User: The target is the DUF4136 domain-containing protein from Thermonema.

Target sequence: MLRKNLSIPLWLSVCCWLWISACSSSRITHSTDRAPAVDFSRYQSFIVVDYYRFSNDKDPVVNSDLSRQRMTNLITQALTEKGLSAASEAAAAQLHVKFRMDLQTQQEFQQSFNNNWGWIGWRPYPFYPVYPVTMNAYQRQYEELTLVVDIVDAQTGRLLWQGWAFAEIDKKRKKLPELQAAMVQRLFAEYPYPPAKK

Starting binder: DELTADQARALLRAFLDQLEANPPDLENMTEEEFRKERGMFLVLANIGRQFPDDPEVVALAERVRDARHENIKRWYQAQRRQ

Computed backbone of the complex, before any changes:
């Protein structure tokens, strides 16, 4: 009977490998940082505020009411799933959550490229004729989303936790809402709000 | 006319060597300078996608991508302090 018990754990390990491979994405990179000596269990209520929306970026991915509402809803859902409570107004929240979504677009590549000679002056460009042609052609296929989330103590303004997510997206932007949801899920999986231990 | 794997490797290595020798002054970087930097780094990091079967080009491009992400974080953190 020992043979039957060993085969079951082995089968579950194979399933875990398949799920890890299917969920593995080199398209999303994330990292988090937190303030030292913070007891995150003391913070149970939050409100999402968008203090970073004052960018001059006109792209609807980052600068539209619908896009901002989608991100607000995703972040609210992620924190609620962790067990925190969404406050109805800022004065009632123990945490203020701020976010910014940036998109590196084809236009931003061309602006960076056309204006980079002062910058590139400290870096050699031995392949200049090839470099501009290759960069234009390649830039048209891929863009990158950057998400930053700051979580601050509402009373003191102290930054308690910061999360970063970076994701590649093709220029057709297919499945953008799914990508944004995946970025939020990956980021908040690392938020240190465990269930209350008793 | 097309970038070769040898040219990509040499370009990425030279760029990383210069970045290490002359890191950008992120604390004093304007938003305009920051946008130039992040655009240039992304273009260079994406060279790895042209040579997916060349592990050295892929690794060098990933080092550029990681450096880009670290520079983005450091620049935003510097802006928060102001």
């Amino acid at each position: 009977m020992l043979r039957k018990n060993l085969s079951i754990p082995l089968w579950l390990s194979v399933c875990c490998w398949l799920w890890i491979s299917a969920c593995s994405s080199s398209r999303i990179t994330h990292s988090t940082d937190r303030a030292p000596a913070v007891d995150f269990s003391r913070y149970q209520s939050f409100i999402v505020v968008d203090y970073y929306r004052f960018s001059n970026d006109k792209d609807p991915v980052v600068n539209s009411d619908l896009s901002r509402q989608r991100m607000t809803n995703l972040i609210t859902q992620a924190l609620t799933e962790k067990g925190l409570s969404a406050a109805s107004e800022a004065a009632a929240a123990q945490l203020h959550v701020k976010f910014r979504m940036d998109l590196q677009t084809q236009q931003e590549f061309q602006q960076s490229f056309n204006n980079n000679w002062g910058w590139i002056g400290w870096r050699p460009y031995p392949f200049y004729p090839v470099y501009p042609v290759t960069m234009n052609a390649y830039q048209r296929q891929y863009e990158e989303l950057t998400l930053v989330v700051d979580i601050v103590d509402a009373q003191t303004g102290r930054l308690l936790w910061q999360g970063w997510a970076f994701a590649e997206i093709d220029k057709k932007r297919k499945k953008l809402p799914e990508l944004q949801a995946a970025m939020v899920q990956r980021l908040f999986a690392e938020y240190p709000y465990p269930p209350a231990k008793k | 006319d097309e970038l070769t794997a040898d040219q990509a490797r040499a370009l990425l290595r030279a760029f990383l060597d210069q970045l290490e020798a002359n890191p950008p002054d992120l604390e004093n970087m304007t938003e305009e300078e920051f946008r130039k930097e992040r655009g240039m780094f992304l273009v260079l990091a994406n060279i790895g996608r042209q040579f997916p079967d060349d592990p050295e080009v892929v690794a060098l491009a990933e080092r550029v991508r990681d450096a880009r992400h670290e520079n983005i974080k450091r620049w935003y953190q510097a802006q928060r302090r102001q």

Reply: All structures and outcomes here are computed predictions, judged at the binding interface, rather than measurements.

User: The first design changes the binder by A14G+M40L+V43F. A14 has no steady target contact, M40 rests on target I120, and V43 on target F109 and M135. Is this variant predicted to bind more strongly?

Reply: Yes, it appears to, and it becomes the current lead. F43 keeps valine's partners and adds target F113 and Q139, while L40 stays on I120 and G14 makes no steady contact. The larger ring plausibly fills a hydrophobic patch better, though the three changes share the credit.

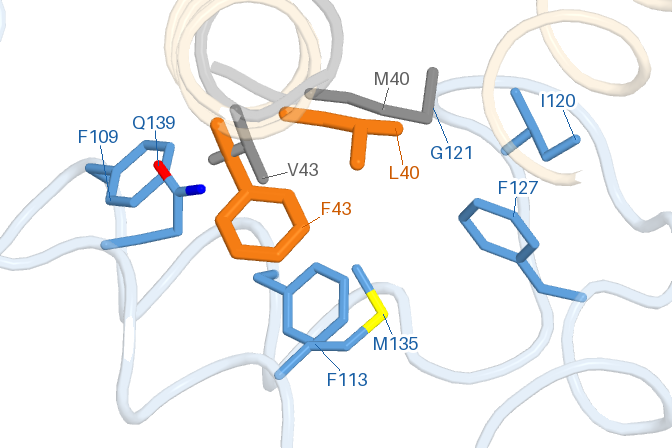
V43F and M40L near target F109, F113, I120 and M135, with old side chains gray, new ones orange and target residues blue. Each close-up shows one of several predicted models, with close polar atoms joined by dashes; some don't hold up in repeat predictions, and the text doesn't count them.

User: In that lead, N46 grazes target Q139 and Y142, R49 contacts Y142 and salt-bridges to E168, and R80 pairs with target D150. Is N46D+R49H+R80E a predicted gain in affinity?

Reply: No, it reduces predicted affinity, and the binder shifts. D46 pairs with target R140 but sits near E168, and H49 hydrogen-bonds to E168. E80 finds target R53 but faces the like-charged D150, a repulsion that may contribute to the loss.

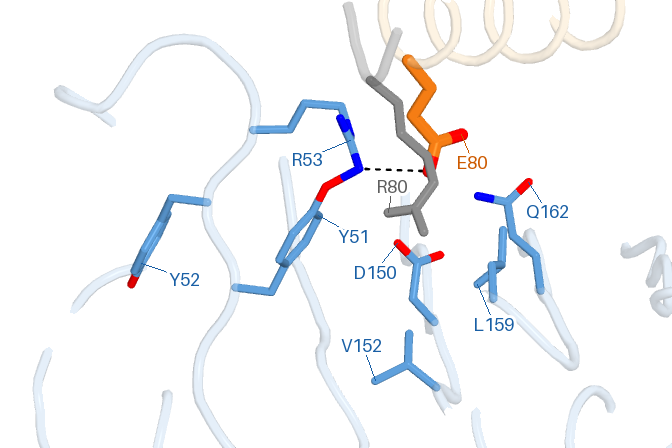
R80E with target R53, D150 and L159.

User: Q7 lies against target Y131 and makes a backbone hydrogen bond to it. H69 hydrogen-bonds to target E144 and touches F166, and R80 pairs with D150. Up, down or flat: predicted binding after Q7D+H69F+R80A?

Reply: Sharply down in the model. D7 loses steady contact, A80 hardly reaches D150, and F69 lies on target T29, H30, S31, W164 and F166 in a shifted pose. The added packing apparently cannot make up for the lost polar bonds.

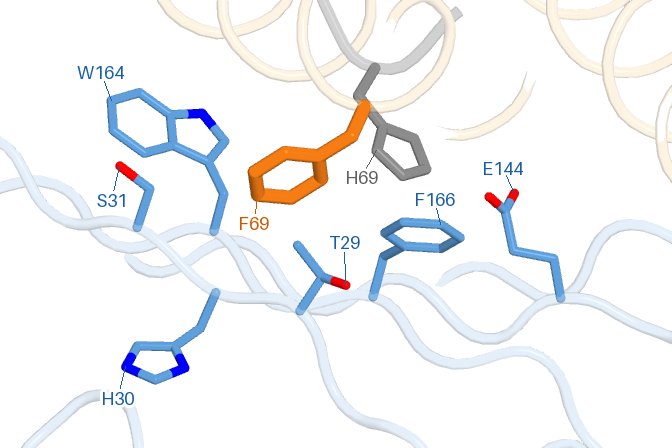
H69F with target T29, S31, E144, W164 and F166.

User: D1 brushes target T134, L3 rests on Y131, and Q50 lies on target Y138, hydrogen-bonding to its backbone. Is D1T+L3I+Q50G predicted to bind more strongly?

Reply: No, it appears comparable, so the lead stays. T1 remains peripheral, I3 touches target Y131 and M135, and G50 lets go of Y138. Either glutamine's contact is worth little or I3 offsets its loss.

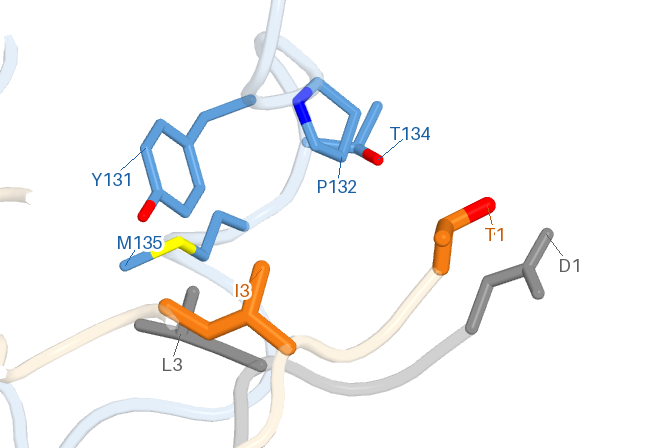
L3I and D1T with target Y131, P132, T134 and M135.

User: Q7 contacts target Y131, P23 skims W122 and R123, and Q50 contacts Y138. Does Q7T+P23Q+Q50V raise predicted affinity?

Reply: No, predicted affinity is unchanged. None of the new residues holds a steady target contact, which suggests that the original contacts at these positions are dispensable.

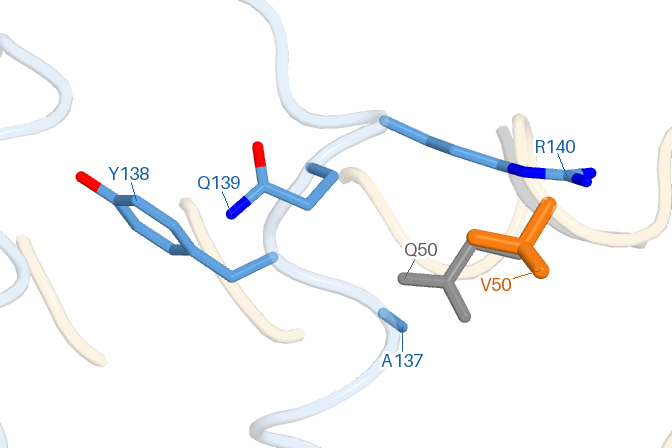
Q50V with target Y138, Q139 and R140.

User: D1 brushes target T134, E31 rests on F54 and hydrogen-bonds to S55, and H69 contacts target E144 and F166. Up, down or flat for predicted binding after D1G+E31S+H69L?

Reply: Far down, and the prediction cannot place the binder with confidence, so there are no new contacts to interpret. Both steep drops so far replace H69, which casts suspicion on that change, but E31S could also matter.

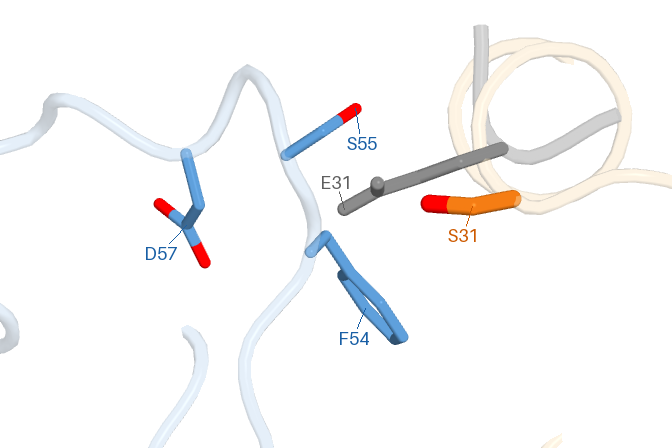
E31S with target F54, S55 and D57.

User: Q18 rests on target Y125, L19 on W122, and K36 makes a backbone hydrogen bond to target S112. Is the Q18Y+L19E+K36T variant predicted to bind more tightly?

Reply: No, it looks comparable, though the pose moves. Y18 lies on target Y125 and P126 and bonds to the P124 backbone. E19 pairs with R123 and bonds to Y125, while T36 makes only glancing contacts. This target loop seems to accept polar partners in exchange for hydrophobic ones, without net benefit.

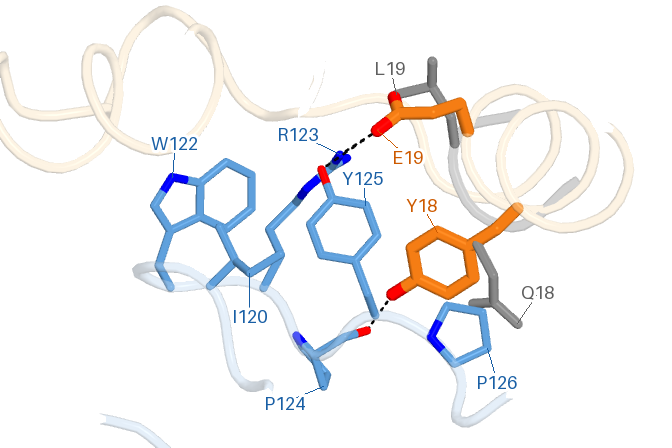
Q18Y and L19E with target W122, R123, P124, Y125 and P126.

User: E37 sits against target G121, N46 grazes Q139 and Y142, and Q77 hydrogen-bonds to target Q162. Is E37H+N46D+Q77N predicted to gain affinity?

Reply: Yes, predicted affinity improves, making this the current lead. H37 lies on target W119 and W122, and N77 keeps the Q162 bond. D46 hydrogen-bonds to Y138 and pairs with R140, despite nearby E168. Both the ring contacts and the charge pair may help. N46D also appeared in a weaker design, whose loss may therefore lie with R49H or R80E.

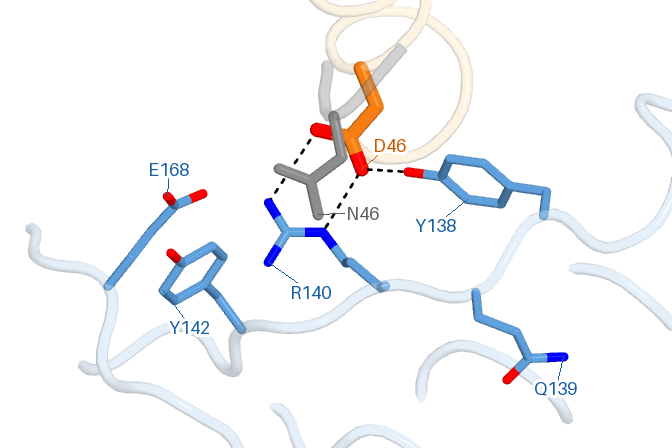
N46D with target Y138, R140 and E168.

User: Now K36 rests on target W119, R49 pairs with E168 close to the like-charged R140, and Q50 just reaches target Y138. Is predicted binding up, down or flat after K36R+R49A+Q50M?

Reply: Flat, by the prediction. R36 touches target S112, M50 lies on Y138, and A49 has no steady contact. Removing R49 gives up an attraction but also a repulsion, and the two may cancel.

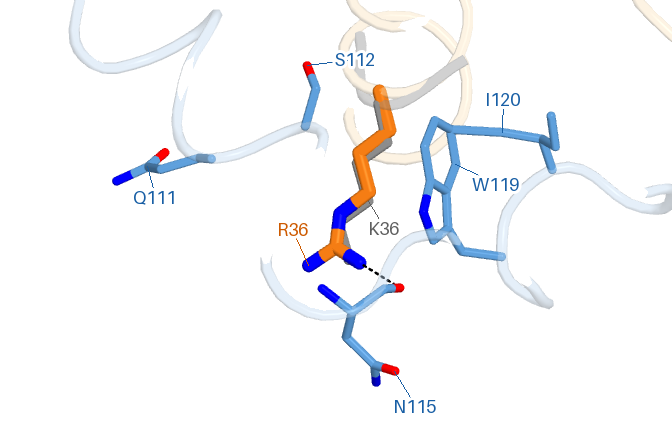
K36R with target S112 and W119.

User: L11 skims target F127, and G39 skims Q104, F109 and S112. R80 pairs with target D150 and rests on L159. Is L11A+G39A+R80Y predicted to bind more strongly?

Reply: No, it appears to bind more weakly, in a shifted pose. Both alanines make only light contact, and Y80 hydrogen-bonds to target R100. Losing the D150 salt bridge is a likely cost, since tyrosine cannot supply the positive charge.

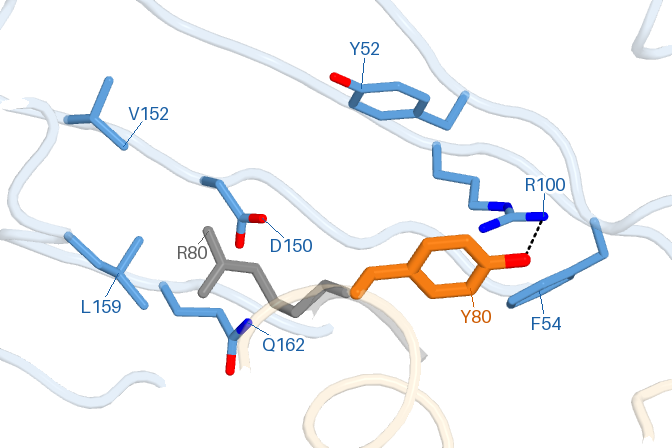
R80Y with target R100, D150 and L159.

User: L11 skims target F127. R35 and R38 both pair with target D102 and E108, and R35 also pairs with D57 and makes a backbone bond to S112. Does L11W+R35H+R38H bring a predicted affinity gain?

Reply: No, modelled affinity holds level. W11 settles on target F127, H35 keeps only the S112 bond, and H38 loses steady contact. The salt bridges may be worth less than they look, as is common near solvent, or the tryptophan may compensate.

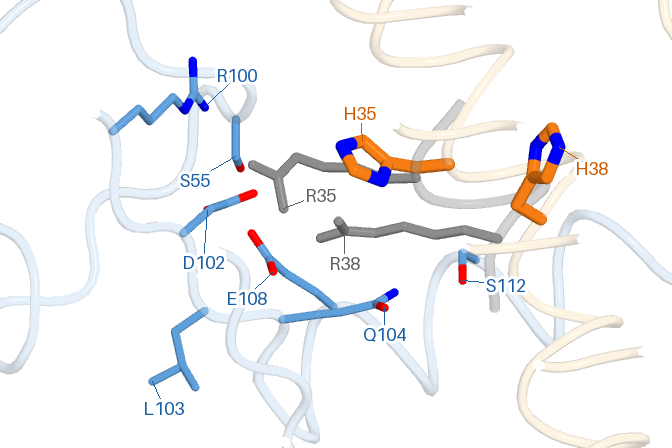
R35H and R38H with target D102, Q104, E108 and S112.

User: G39 lies near target Q104, F109 and S112, D46 bonds to Y138 and R140, and H69 rests on target T29 and F166. Up, down or flat: predicted binding after G39M+D46R+H69V?

Reply: Down in the model, with the binder displaced. M39 presses on target Q104, E108 and F109, R46 trades the R140 salt bridge for one with E168, and V69 keeps only F166. Bulk at 39, reversed charge at 46 and the loss of H69 are all plausible causes.

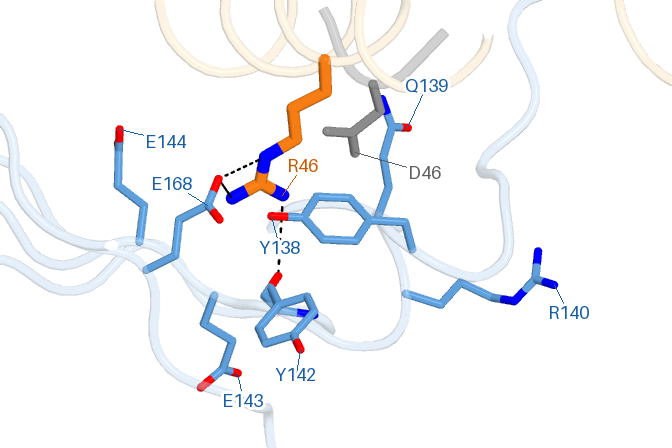
D46R with target Y138, R140, Y142 and E168.

User: H37 lies on target W119 and W122, D46 bonds to Y138 and R140, and R68 bonds to target Q104 and E144. Is H37Q+D46N+R68A predicted to bind more strongly?

Reply: No, it appears comparable. Q37 keeps target W119, N46 only brushes F109, and A68 has no steady contact. The contacts do not explain why so much can go, but neither the D46 nor the R68 salt bridge looks essential.

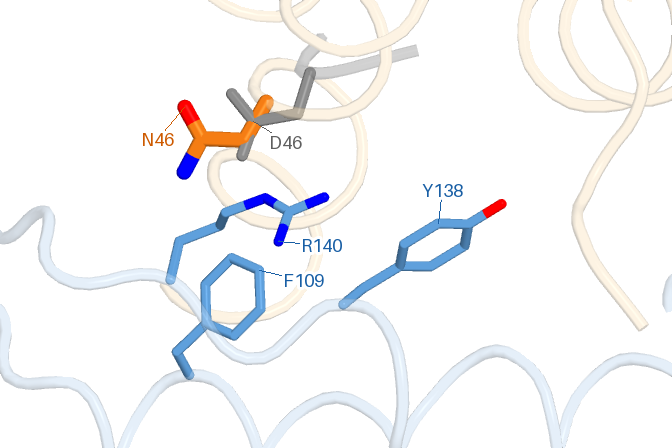
D46N with target F109, Y138 and R140.

User: K36 and L40 both rest on target W119, and Q50 just reaches Y138. Is K36I+L40F+Q50L a predicted gain in affinity?

Reply: No, computed affinity is unchanged. I36 touches target W117, F40 lies on G118 and W119, and L50 on Y138, while binder H37 slips off W119. The extra hydrophobic surface seems to rearrange the packing without improving it.

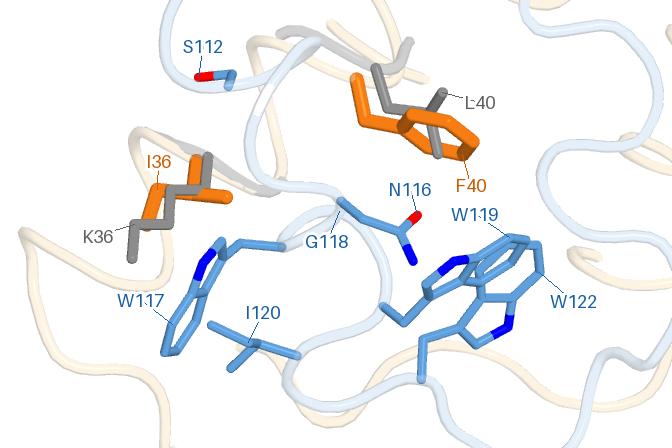
L40F and K36I with target W117, G118 and W119.

User: F15 rests on target W122, Q50 just reaches Y138, and Q79 lies on target F54. Up, down or flat for predicted binding after F15V+Q50L+Q79M?

Reply: Predicted binding goes up, and this becomes the current lead. V15 largely withdraws from target W122, L50 lies on Y138, and M79 stays on F54. Nonpolar side chains plausibly suit those last two rings better than glutamine does. Q50L brought no gain in the previous combination, however, so it cannot take the credit alone.

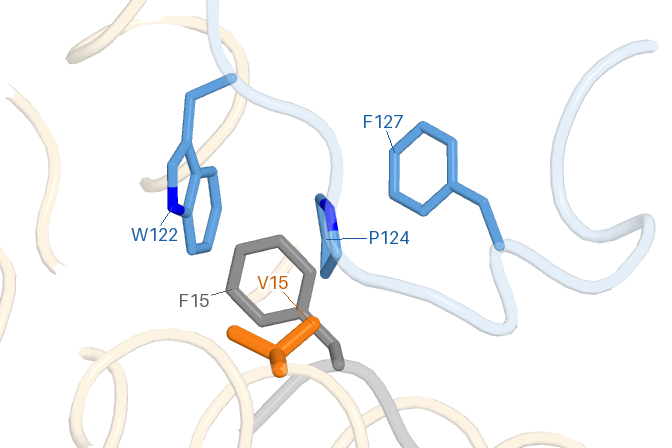
F15V with target W122, P124 and F127.

User: D46 bonds to target Y138 and R140, M79 rests on F54, and Q82 has no steady contact. Is D46T+M79V+Q82D predicted to bind more strongly?

Reply: No, it appears weaker. T46 touches target Y142 instead, V79 stays on F54, and D82 makes a backbone bond to R53. Binder F43 also loses target M135. Since an earlier design tolerated losing the R140 salt bridge, altered packing, including the shorter side chain at 79, may matter here.

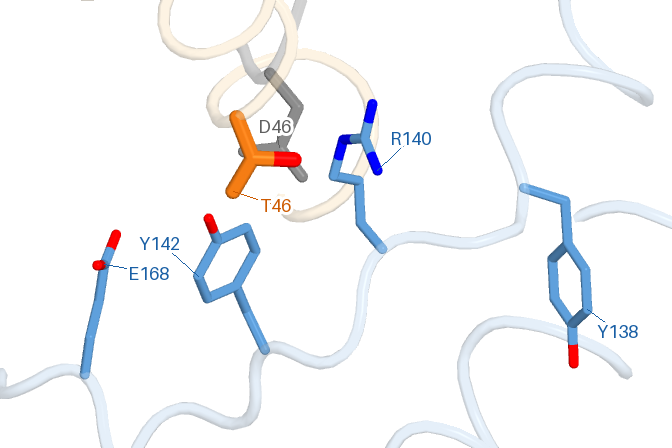
D46T with target Y138, R140 and Y142.

User: Q18 lies on target W122 and P124, R80 pairs with D150, and R81 has no steady contact. Does Q18H+R80Q+R81L raise predicted affinity?

Reply: No, it lowers predicted affinity. H18 keeps only target W122, L81 stays clear, and Q80 merely grazes D150. Binder W75 and Y76 also leave target F54. As with the other R80 replacements, the missing charge pair is a likely cause.

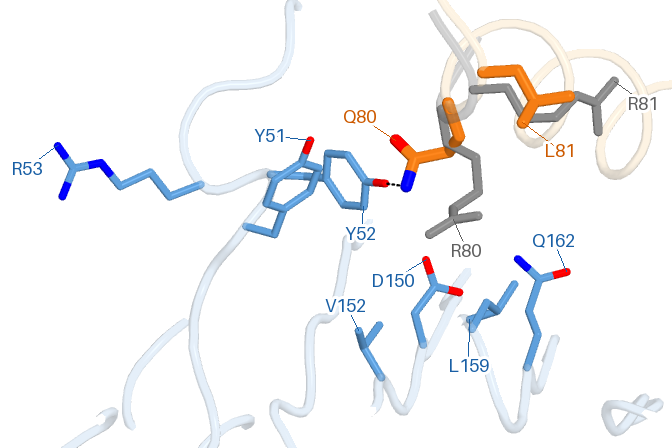
R80Q and R81L with target Y51, Y52 and D150.

User: Which design is best overall, and what does this target want from a binder?

Reply: The best carries A14G+M40L+V43F, E37H+N46D+Q77N and F15V+Q50L+Q79M. It is predicted to bind far more strongly than the start, with a confidently modelled interface.

Final binder: DELTADQARALLRGVLDQLEANPPDLENMTEEEFRKHRGLFLFLADIGRLFPDDPEVVALAERVRDARHENIKRWYNAMRRQ

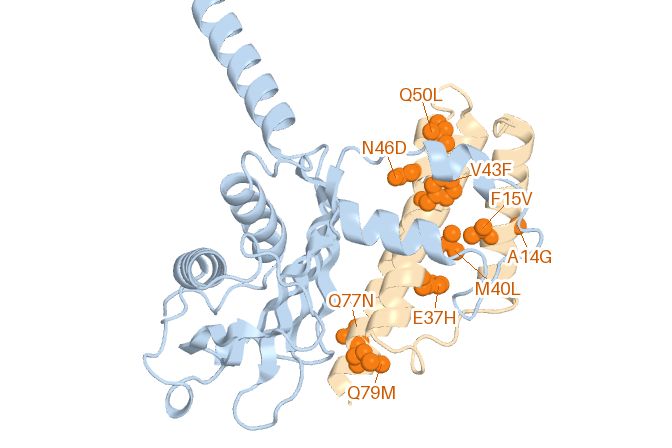
The whole final complex, with the target pale blue, the binder pale orange and the side chains that differ from the start as orange spheres.

The predictions favor covering the target's aromatic surfaces. On the binder's second helix, that means a large ring at 43 against target F109, F113 and M135, with nonpolar L40 and L50 nearby. On the third, I72, K73 and Y76 cover target W164 and its neighbors, while W75 and M79 cover F54. Of these, positions 72, 73, 75 and 76 were never varied.

The predictions also favor keeping H69 beside target F166 and a positive R80 facing target D150. Every design replacing either fares worse, though always with other changes present. At 46, aspartate facing target R140 fits, asparagine is tolerated, and designs with arginine or threonine are weaker. Position 39 is safest left as glycine.

Salt bridges from binder 35, 38, 49 and 68 appear negotiable. What the predictions caution against is giving up H69 or R80 for new contacts elsewhere, especially by putting an acid next to target D150.